# Shaping a nanobody interface on a Herbidospora glyoxalase family protein

The target was a glyoxalase/bleomycin resistance/dioxygenase family protein from Herbidospora.

Target sequence: MAHRSRLHAVSIDVPPDVHDRELAFWQGAVGREMPRLSAFPDFHRTTPPGAGISFIMQRLGEGAPGVHVDIHTDDLDAEVARLEGLGAVRETFTDNGWWIMRDPAGLRFCVLEDPPGTFGDDDSTLWE

Starting nanobody, numbered sequentially rather than by an antibody scheme: QWQLVESGGGLVQAGGSLRLSCTASGFTVSKYVMGWYRQTAGNEREWVAFILTGGITYYADSVKGRFTISRDNAKNTVYLQMNSLKPEDTAVYYCAALGSLRDEPSHWGQGTPVTVSS

Predicted starting complex, target first:
């Protein structure tokens, strides 16, 4: 079945004790404010002009700082299956309704589904 | 072919209650973050409440404890129960669907007006 996906974002993941300083640093480094998302209050986001990708900061509950990538798709089951065919494995289906997966090297990334009509030829890949 | 249709707005006295409904067609409400926004004349739409795919809810400070967002997956419908209404709650209320990790809704309903008289 045909579906679309895109590499959507890079996320900086930080625990609470360093979050505010890290946010200030990355806002300065990218030269843009990163407002907090109202529907996702643990996240801050900016989309630099011309980048085609979002830059996100996630407040972790605990743990060490890290980085991960997000893939967004219009068909979550189809995209997860495609990525499994390339060697990824599923780890956790989150309460927010997206998959945490691991690539063949063991790096975590997320696969998320967006509403229909939000993918086009200029910002996504069509998979047959 | 997808649509969001709000209903349940009207005129109510301060201290009263209303229940707004938002029925979706062309997509499944439980797969996306659904929300209610409101707009007064001359102002931007402001968020009121969100319900996430897993059922977690968030509320704007101005409505906490008075409003409750919920959904009925069998009816593909999202609700906003509004209690202890105040005149400052007067607005056009909009149902919306959001993509993950985005603040801007991708889909909007047409709106249902609510007027709270003193």
């Amino acid at each position: 079945m045909a579906h679309r996906s895109r590499l959507h974002a890079v996320s900086i993941d930080v625990p609470p004790d360093v979050h505010d300083r890290e946010l200030a640093f990355w806002q300065g480094a990218v030269g843009r404010e990163m407002p907090r998302l109202s529907a996702f209050p643990d996240f801050h986001r900016t989309t630099p002009p011309g980048a085609g990708i979002s830059f996100i900061m996630q407040r972790l509950g605990e743990g060490a700082p890290g980085v991960h990538v997000d893939i967004h798709t219009d068909d979550l089951d189809a995209e997860v299956a495609r990525l499994e065919g390339l060697g990824a494995v599923r780890e956790t289906f989150t309460d927010n309704g997206w998959w945490i997966m691991r690539d063949p090297a063991g790096l975590r990334f997320c696969v998320l589904e967006d509403p229909p009509g939000t993918f086009g030829d200029d910002d996504s890949t069509l998979w047959e | 072919q997808w649509q969001l249709v709000e209903s349940g707005g009207g005129l109510v006295q301060a201290g009263g209650s209303l229940r707004l409904s938002c029925t979706a067609s062309g997509f499944t409400v439980s797969k996306y973050v659904m929300g209610w926004y409101r707009q007064t004349a001359g102002n931007e739409r402001e968020w009121v409440a969100f319900i996430l795919t897993g059922g977690i809810t968030y509320y704007a400070d101005s409505v906490k404890g008075r409003f409750t967002i919920s959904r009925d997956n069998a009816k593909n419908t999202v609700y906003l129960q509004m209690n202890s209404l105040k005149p400052e709650d007067t607005a056009v209320y909009y149902c919306a669907a959001l993509g993950s990790l985005r603040d801007e809704p991708s889909h909007w309903g047409q709106g249902t007006p609510v007027t709270v008289s003193s």

All structures and binding effects described here were computed, not measured.

## CDR3 and its neighbouring loops

The first variant, K31Y+D103G, replaced CDR1 Lys31, which formed a salt bridge with target Glu113, and CDR3 Asp103, which lay against target Leu37 and Ser38 and hydrogen-bonded to the Ser38 backbone. Binding was predicted to weaken sharply. No reliable pose emerged, so either lost interaction could have been responsible.

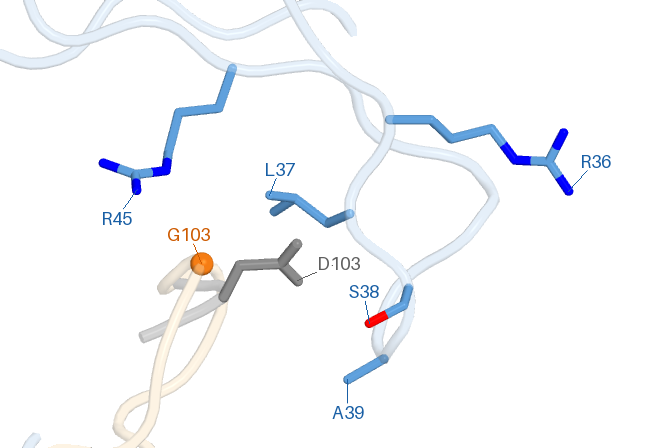
D103G beside target Leu37, Ser38 and Ala39, with the old side chain gray, the new residue orange and the target blue. Dashes in these pictures mark polar contacts in a single prediction; the text goes by what most predictions agree on, which may be fewer bonds.

G99K+D103K changed Asp103 again, along with CDR3 Gly99, which grazed target Phe40, Asp114 and Pro115. Modeling suggested a large loss of affinity. The binder could not be placed with confidence; perhaps two long, positive side chains were hard to accommodate.

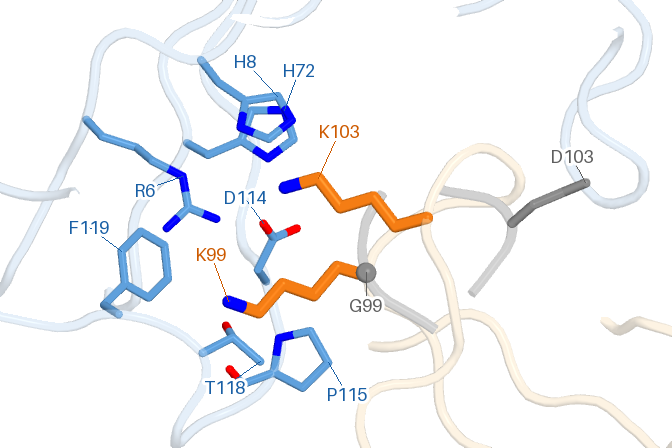
G99K+D103K laid onto the starting pose, near target Arg6, His8, Asp114 and Pro115.

R102L+D103G removed the same aspartate and its neighbour Arg102, which sat near the like-charged target Arg6. Predicted affinity was much lower, again without a dependable pose. Any relief of repulsion was apparently outweighed. All three variants had lost Asp103, which implicated it without isolating it.

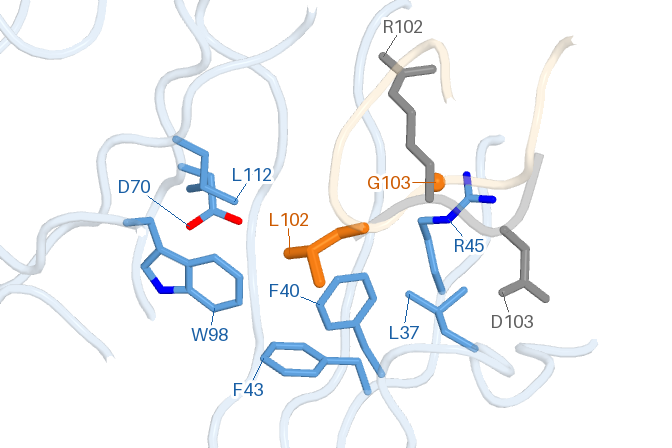
R102L+D103G among target Leu37, Phe40, Phe43 and Arg45.

T53V+G99A added a methyl group at Gly99 and replaced CDR2 Thr53, which hydrogen-bonded to the backbone of target Asn96 and Gly97. The variant was classed as affinity-enhancing in the prediction and became the baseline. Val53 rested against those same residues, and Ala99 against target Asp114. The pose shifted, bringing binder Arg102 to target Phe43 and Arg45 while binder Val33, Phe50 and Tyr58 gave up contacts. Small nonpolar groups may have improved the fit, though neither mutation could be credited alone.

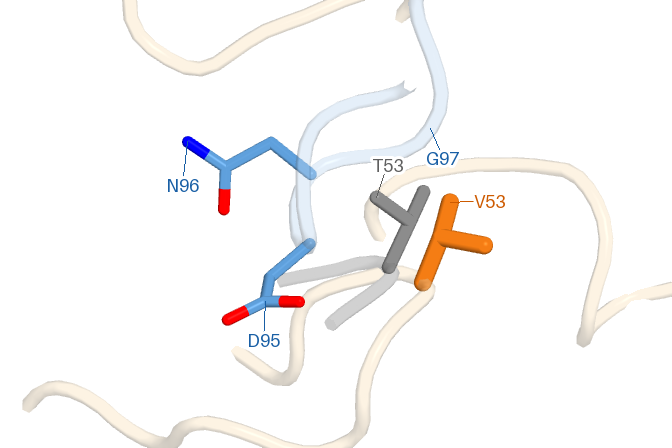
T53V beside target Asp95, Asn96 and Gly97.

## The target's prolines and the Trp98 surface

F27Y+H107Y altered CDR1 Phe27, which lay on target Pro116, and CDR3 His107, which touched target Pro115 and hydrogen-bonded to the Pro116 backbone. With both applied, binding was expected to weaken. Tyr27 kept its contact, but Tyr107 found no stable partner. New packing by binder Trp2, Ile56 and Ser106 apparently did not make up for the histidine.

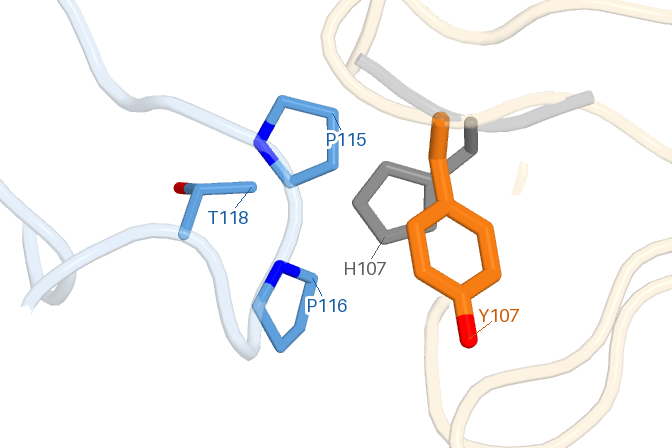
H107Y near target Pro115, Pro116 and Thr118.

In Y58I+S100A+R102T, the outgoing CDR2 Tyr58 skimmed target Ala39 and Phe40, and CDR3 Ser100 touched target Trp98. Binder Arg102 by now lay across target Phe40, Phe43 and Trp98, with a salt bridge to Asp70 and a backbone hydrogen bond to Arg45. Modeling indicated a gain in affinity, and all three mutations joined the baseline.

In a shifted pose, Ile58 met target Ala39 and Pro41, and Thr102 hydrogen-bonded to target Arg45. Ala100 fitted against target Trp98 and Leu112, its backbone bonding to Asp114. The smaller side chains may have let CDR3 settle better, since binder Leu101 now reached target Phe43.

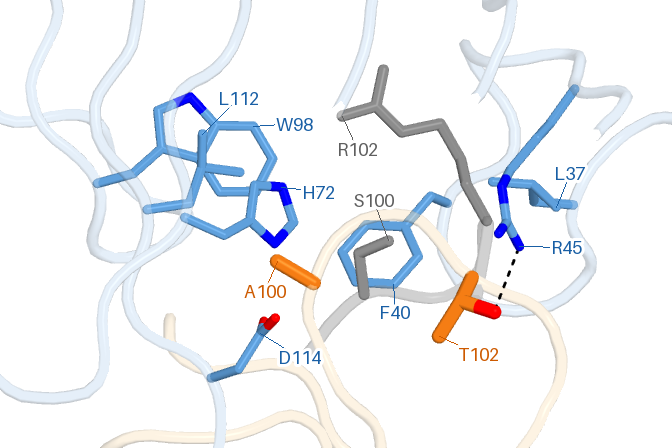
S100A+R102T near target Arg45, Trp98, Leu112 and Asp114, with the old binder laid onto the new pose.

V53L+A100V enlarged Val53, which touched target Asn96, and Ala100, on target Trp98 and Leu112. Computed affinity was lower. Both positions kept their partners and Val100 added target Phe40, but binder Gly54 lost its main-chain hydrogen bond with target Asp95. Extra bulk may have nudged CDR2 out of place.

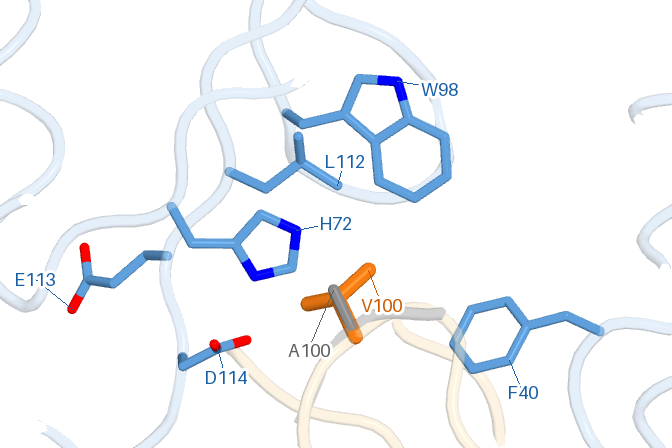
A100V among target Phe40, Trp98, Leu112 and Asp114.

Y32V+L101V shortened CDR1 Tyr32, which hydrogen-bonded to target Glu113 and lay along Asp114 and Pro115, and CDR3 Leu101, which nestled among target Phe40, Phe43, Ile56, Trp98 and Leu112. The pair was predicted to be affinity-lowering. Val32 kept only target Pro115, and Val101 only target Phe40. Here valine seemed too short to fill that hydrophobic pocket, although the CDR1 losses could also have mattered.

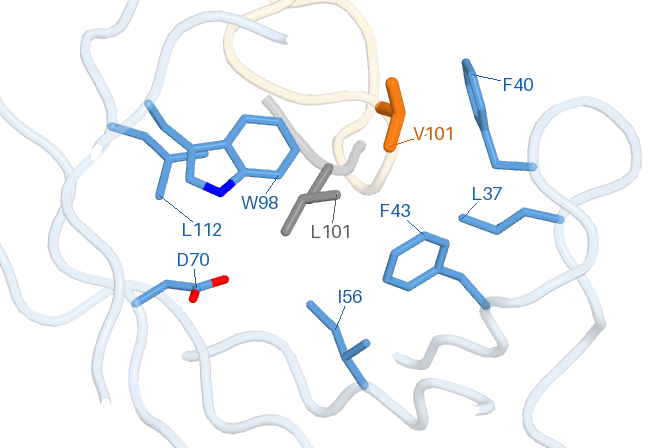
L101V amid target Phe40, Phe43, Ile56, Trp98 and Leu112.

## CDR1, CDR2 and the hydrophobic pocket

Y32H+L52Y changed Tyr32, the partner of target Glu113, and CDR2 Leu52, which just brushed target Ala39. Binding was expected to weaken. His32 lay along target Glu113 to Pro115 without the hydrogen bond. Tyr52 bonded to the target Ala39 backbone, but framework Trp47 lost its bond to target Ser38 and binder Ile58 left Ala39, suggesting that the new ring disturbed its neighbours.

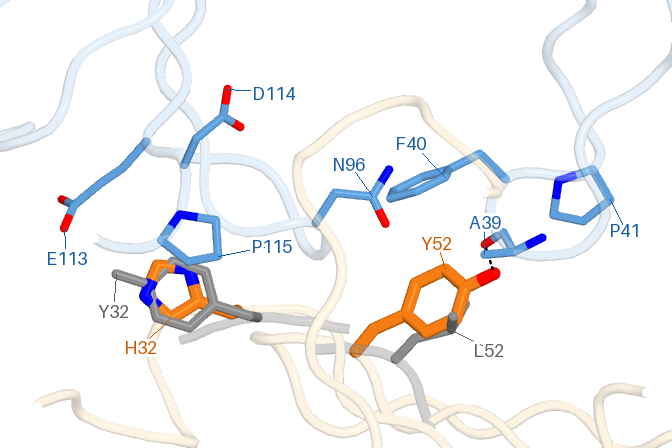
Y32H+L52Y with target Ala39, Glu113, Asp114 and Pro115.

Y32H+F50Y paired the same histidine with a change to CDR2 Phe50, which covered target Ser38 and Ala39. Modeling suggested that the binder roughly retained its affinity, and the baseline stood. Both new rings packed much as their predecessors had. The Tyr32 hydrogen bond therefore looked dispensable, unless the two effects had cancelled.

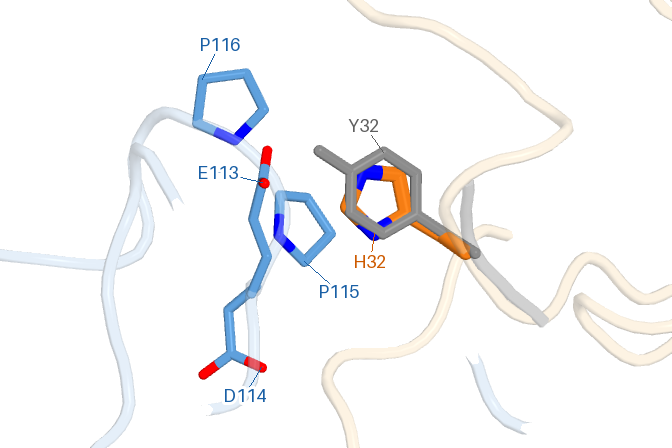
Y32H alongside target Glu113 through Pro116.

V53W+L101R replaced Val53, beside target Asn96, and Leu101, in the target's hydrophobic pocket. Afterwards, predicted affinity was lower. Trp53 spread onto target Phe93 and Gly97, while Arg101 formed a salt bridge with target Asp70 but no longer touched Phe40 or Ile56. Binder Ala100 and Thr102 lost hydrogen bonds as well. Putting a charge in this greasy site probably cost more than the salt bridge returned.

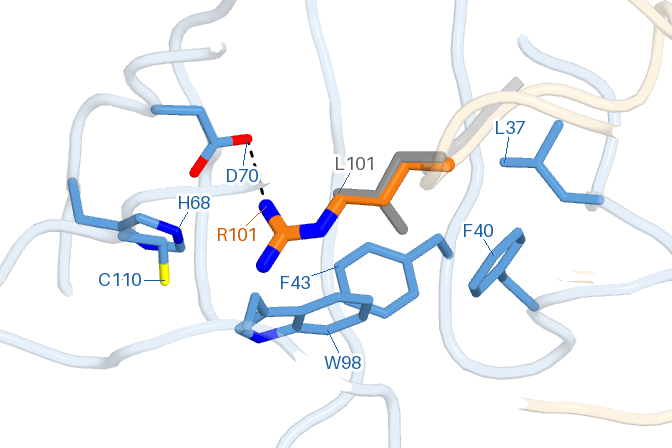
L101R among target Phe40, Phe43, Asp70 and Trp98.

Y32H+L52D again exchanged the tyrosine bonded to target Glu113 and the leucine at the edge of target Ala39. This variant was predicted to be affinity-enhancing and became the baseline. His32 lay on target Asp114 and Pro115, and Asp52 scarcely reached target Asn96. With His32 present, aspartate clearly outperformed tyrosine at position 52, but the contacts did not explain the gain.

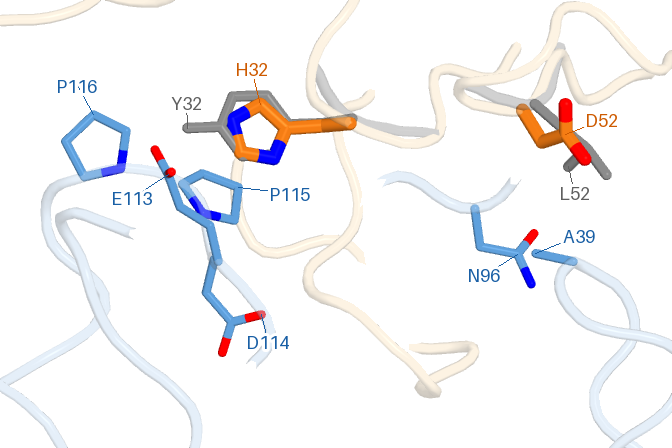
Y32H+L52D with target Ala39, Asn96, Asp114 and Pro115.

## Along target Glu113 to Pro116

F27M+K31D changed Phe27, on target Pro116, and Lys31, paired with target Glu113. Binding was predicted to weaken. Met27 still touched the proline, whereas Asp31 put a negative charge beside the glutamate. Turning attraction into repulsion was the likelier cause.

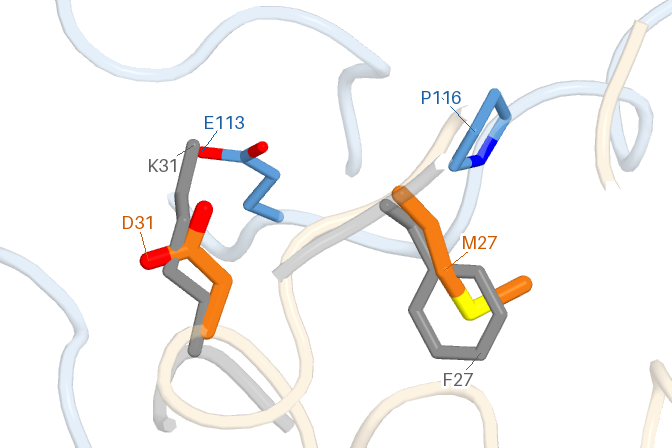
F27M+K31D beside target Glu113 and Pro116.

H32Y+A100S restored two starting residues, replacing His32, on target Asp114 and Pro115, and Ala100, which touched target Leu112 and bonded to Asp114. The modelled binder lost affinity. Tyr32 made hydrogen bonds to target Glu113 and Asp114, but Ser100 hardly engaged the target, and binder Val33, Phe50 and Ile58 lost contacts. A polar serine may have suited the nonpolar surface less well than alanine.

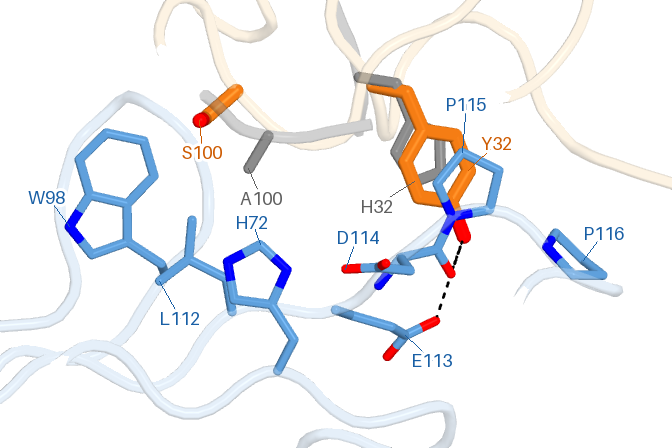
H32Y+A100S with target Trp98 and Leu112 through Pro116.

H32R+I58R+A100P changed those same two residues plus Ile58, which rested on target Pro41. Computed affinity was far lower. Arg32 took over the salt bridge to target Glu113 from binder Lys31, and Arg58 came near the like-charged target Arg36. Pro100 packed broadly but, having no amide hydrogen, could not donate a backbone bond to target Asp114. Any of these might have contributed.

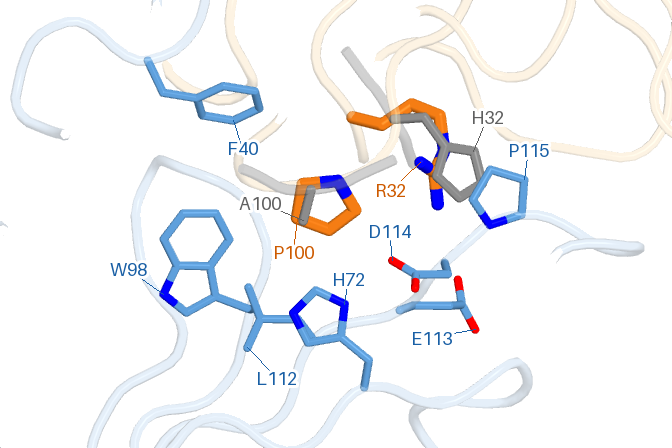
H32R+A100P near target Trp98, Leu112, Glu113 and Asp114.

A99H+A100Y+L101V rebuilt the CDR3 stretch that contacted target Asp114, Leu112 and the hydrophobic pocket. It was predicted to be strongly affinity-lowering. Locally it looked attractive: His99 bonded to target Asp114, Tyr100 bonded to target Asp70, and Val101 this time reached most of the pocket. Yet binder Phe27, Lys31 and His32 all lost contacts, as though the bulkier CDR3 had levered CDR1 away.

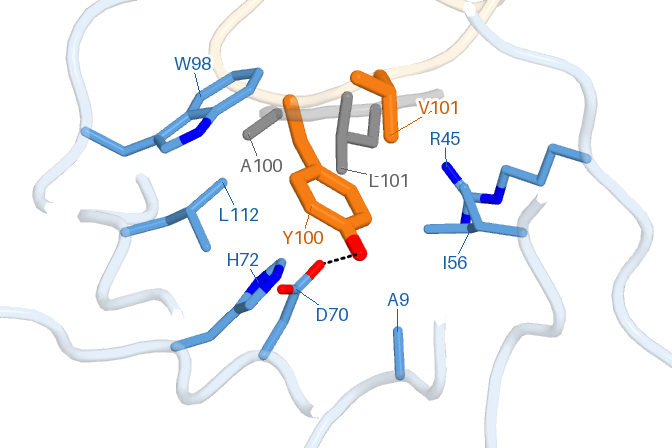
A100Y+L101V among target Arg45, Ile56, Asp70, His72 and Trp98.

H32Y+V53T+T102E replaced His32, on target Asp114 and Pro115; Val53, on target Asn96; and Thr102, now only glancing off target Leu37, Phe40 and Arg45. Binding was expected to weaken. Tyr32 added packing against target Glu113, Thr53 bonded to the target backbone at Asp95 and Asn96, and Glu102 engaged target His8 and Arg45. However, binder Asp103 lost its hold on target Ser38 and Ala39, which may have outweighed these additions.

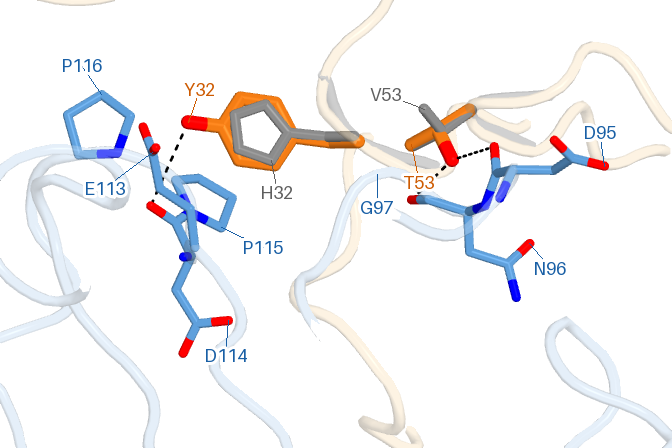
H32Y+V53T with target Asp95, Asn96 and Glu113 through Pro116.

K31Y+A99Y put tyrosines in place of Lys31, paired with target Glu113, and Ala99, against target Asp114. Modeling pointed to a large loss of affinity. Tyr99 reached target Thr118, but Tyr31 barely met the glutamate, and binder His32 and Leu101 lost interactions with target Asp114 and Arg45, respectively. The missing salt bridge and crowding at position 99 were both plausible causes.

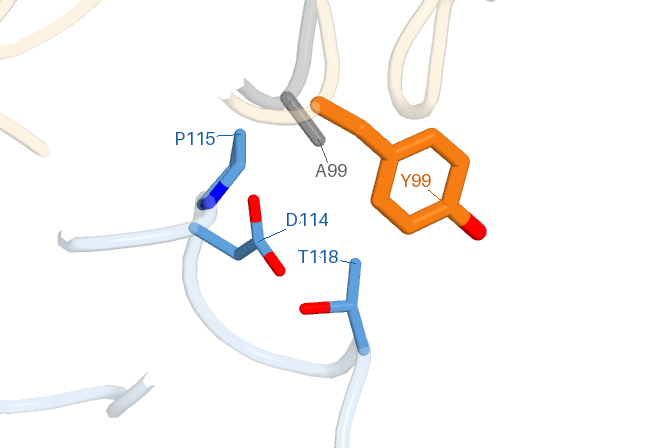
A99Y beside target Asp114, Pro115 and Thr118.

## The whole interface

The best design was T53V+G99A+Y58I+S100A+R102T+Y32H+L52D. It was predicted to bind far better than the starting nanobody, with a confidently modelled interface.

Final sequence: QWQLVESGGGLVQAGGSLRLSCTASGFTVSKHVMGWYRQTAGNEREWVAFIDVGGITIYADSVKGRFTISRDNAKNTVYLQMNSLKPEDTAVYYCAALAALTDEPSHWGQGTPVTVSS

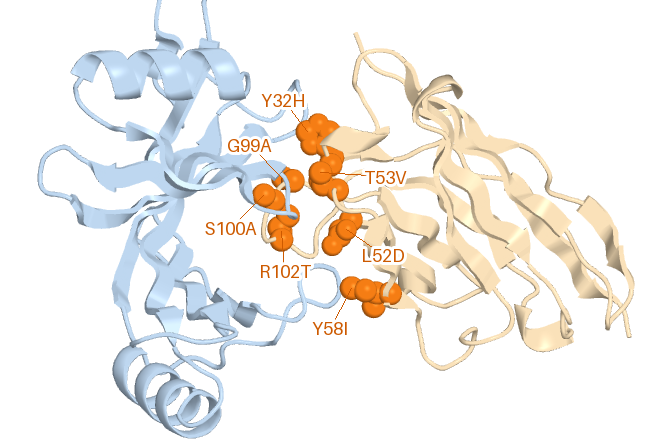
The final complex, with the target pale blue, the binder pale orange and the mutated side chains as orange spheres.

The predictions favored an interface centred on binder Leu101, filling the pocket formed by target Phe40, Phe43, Ile56, Trp98 and Leu112, with small alanines at binder positions 99 and 100. On one flank, they favored positive Lys31 opposite target Glu113 and the rings of Phe27, His32 and His107 along target Asp114 to Pro116. On the other, Asp103 hydrogen-bonded to the backbone of target Ser38 and Ala39, supported by the binder's aromatic Trp47 and Phe50. In CDR2, compact Val53 and the Gly54 backbone held target Asn96 and Asp95, and aliphatic Ile58 met target Pro41. Binder Asp52 and Thr102 arrived in favorable variants but ended with little direct contact.

Because mutations always came in groups, these preferences remained inferences. The predictions disfavored variants that removed Lys31 or Asp103, put bulk at 99 or 100, or shortened or charged Leu101. New contacts from a larger side chain generally did not pay when established ones were lost elsewhere.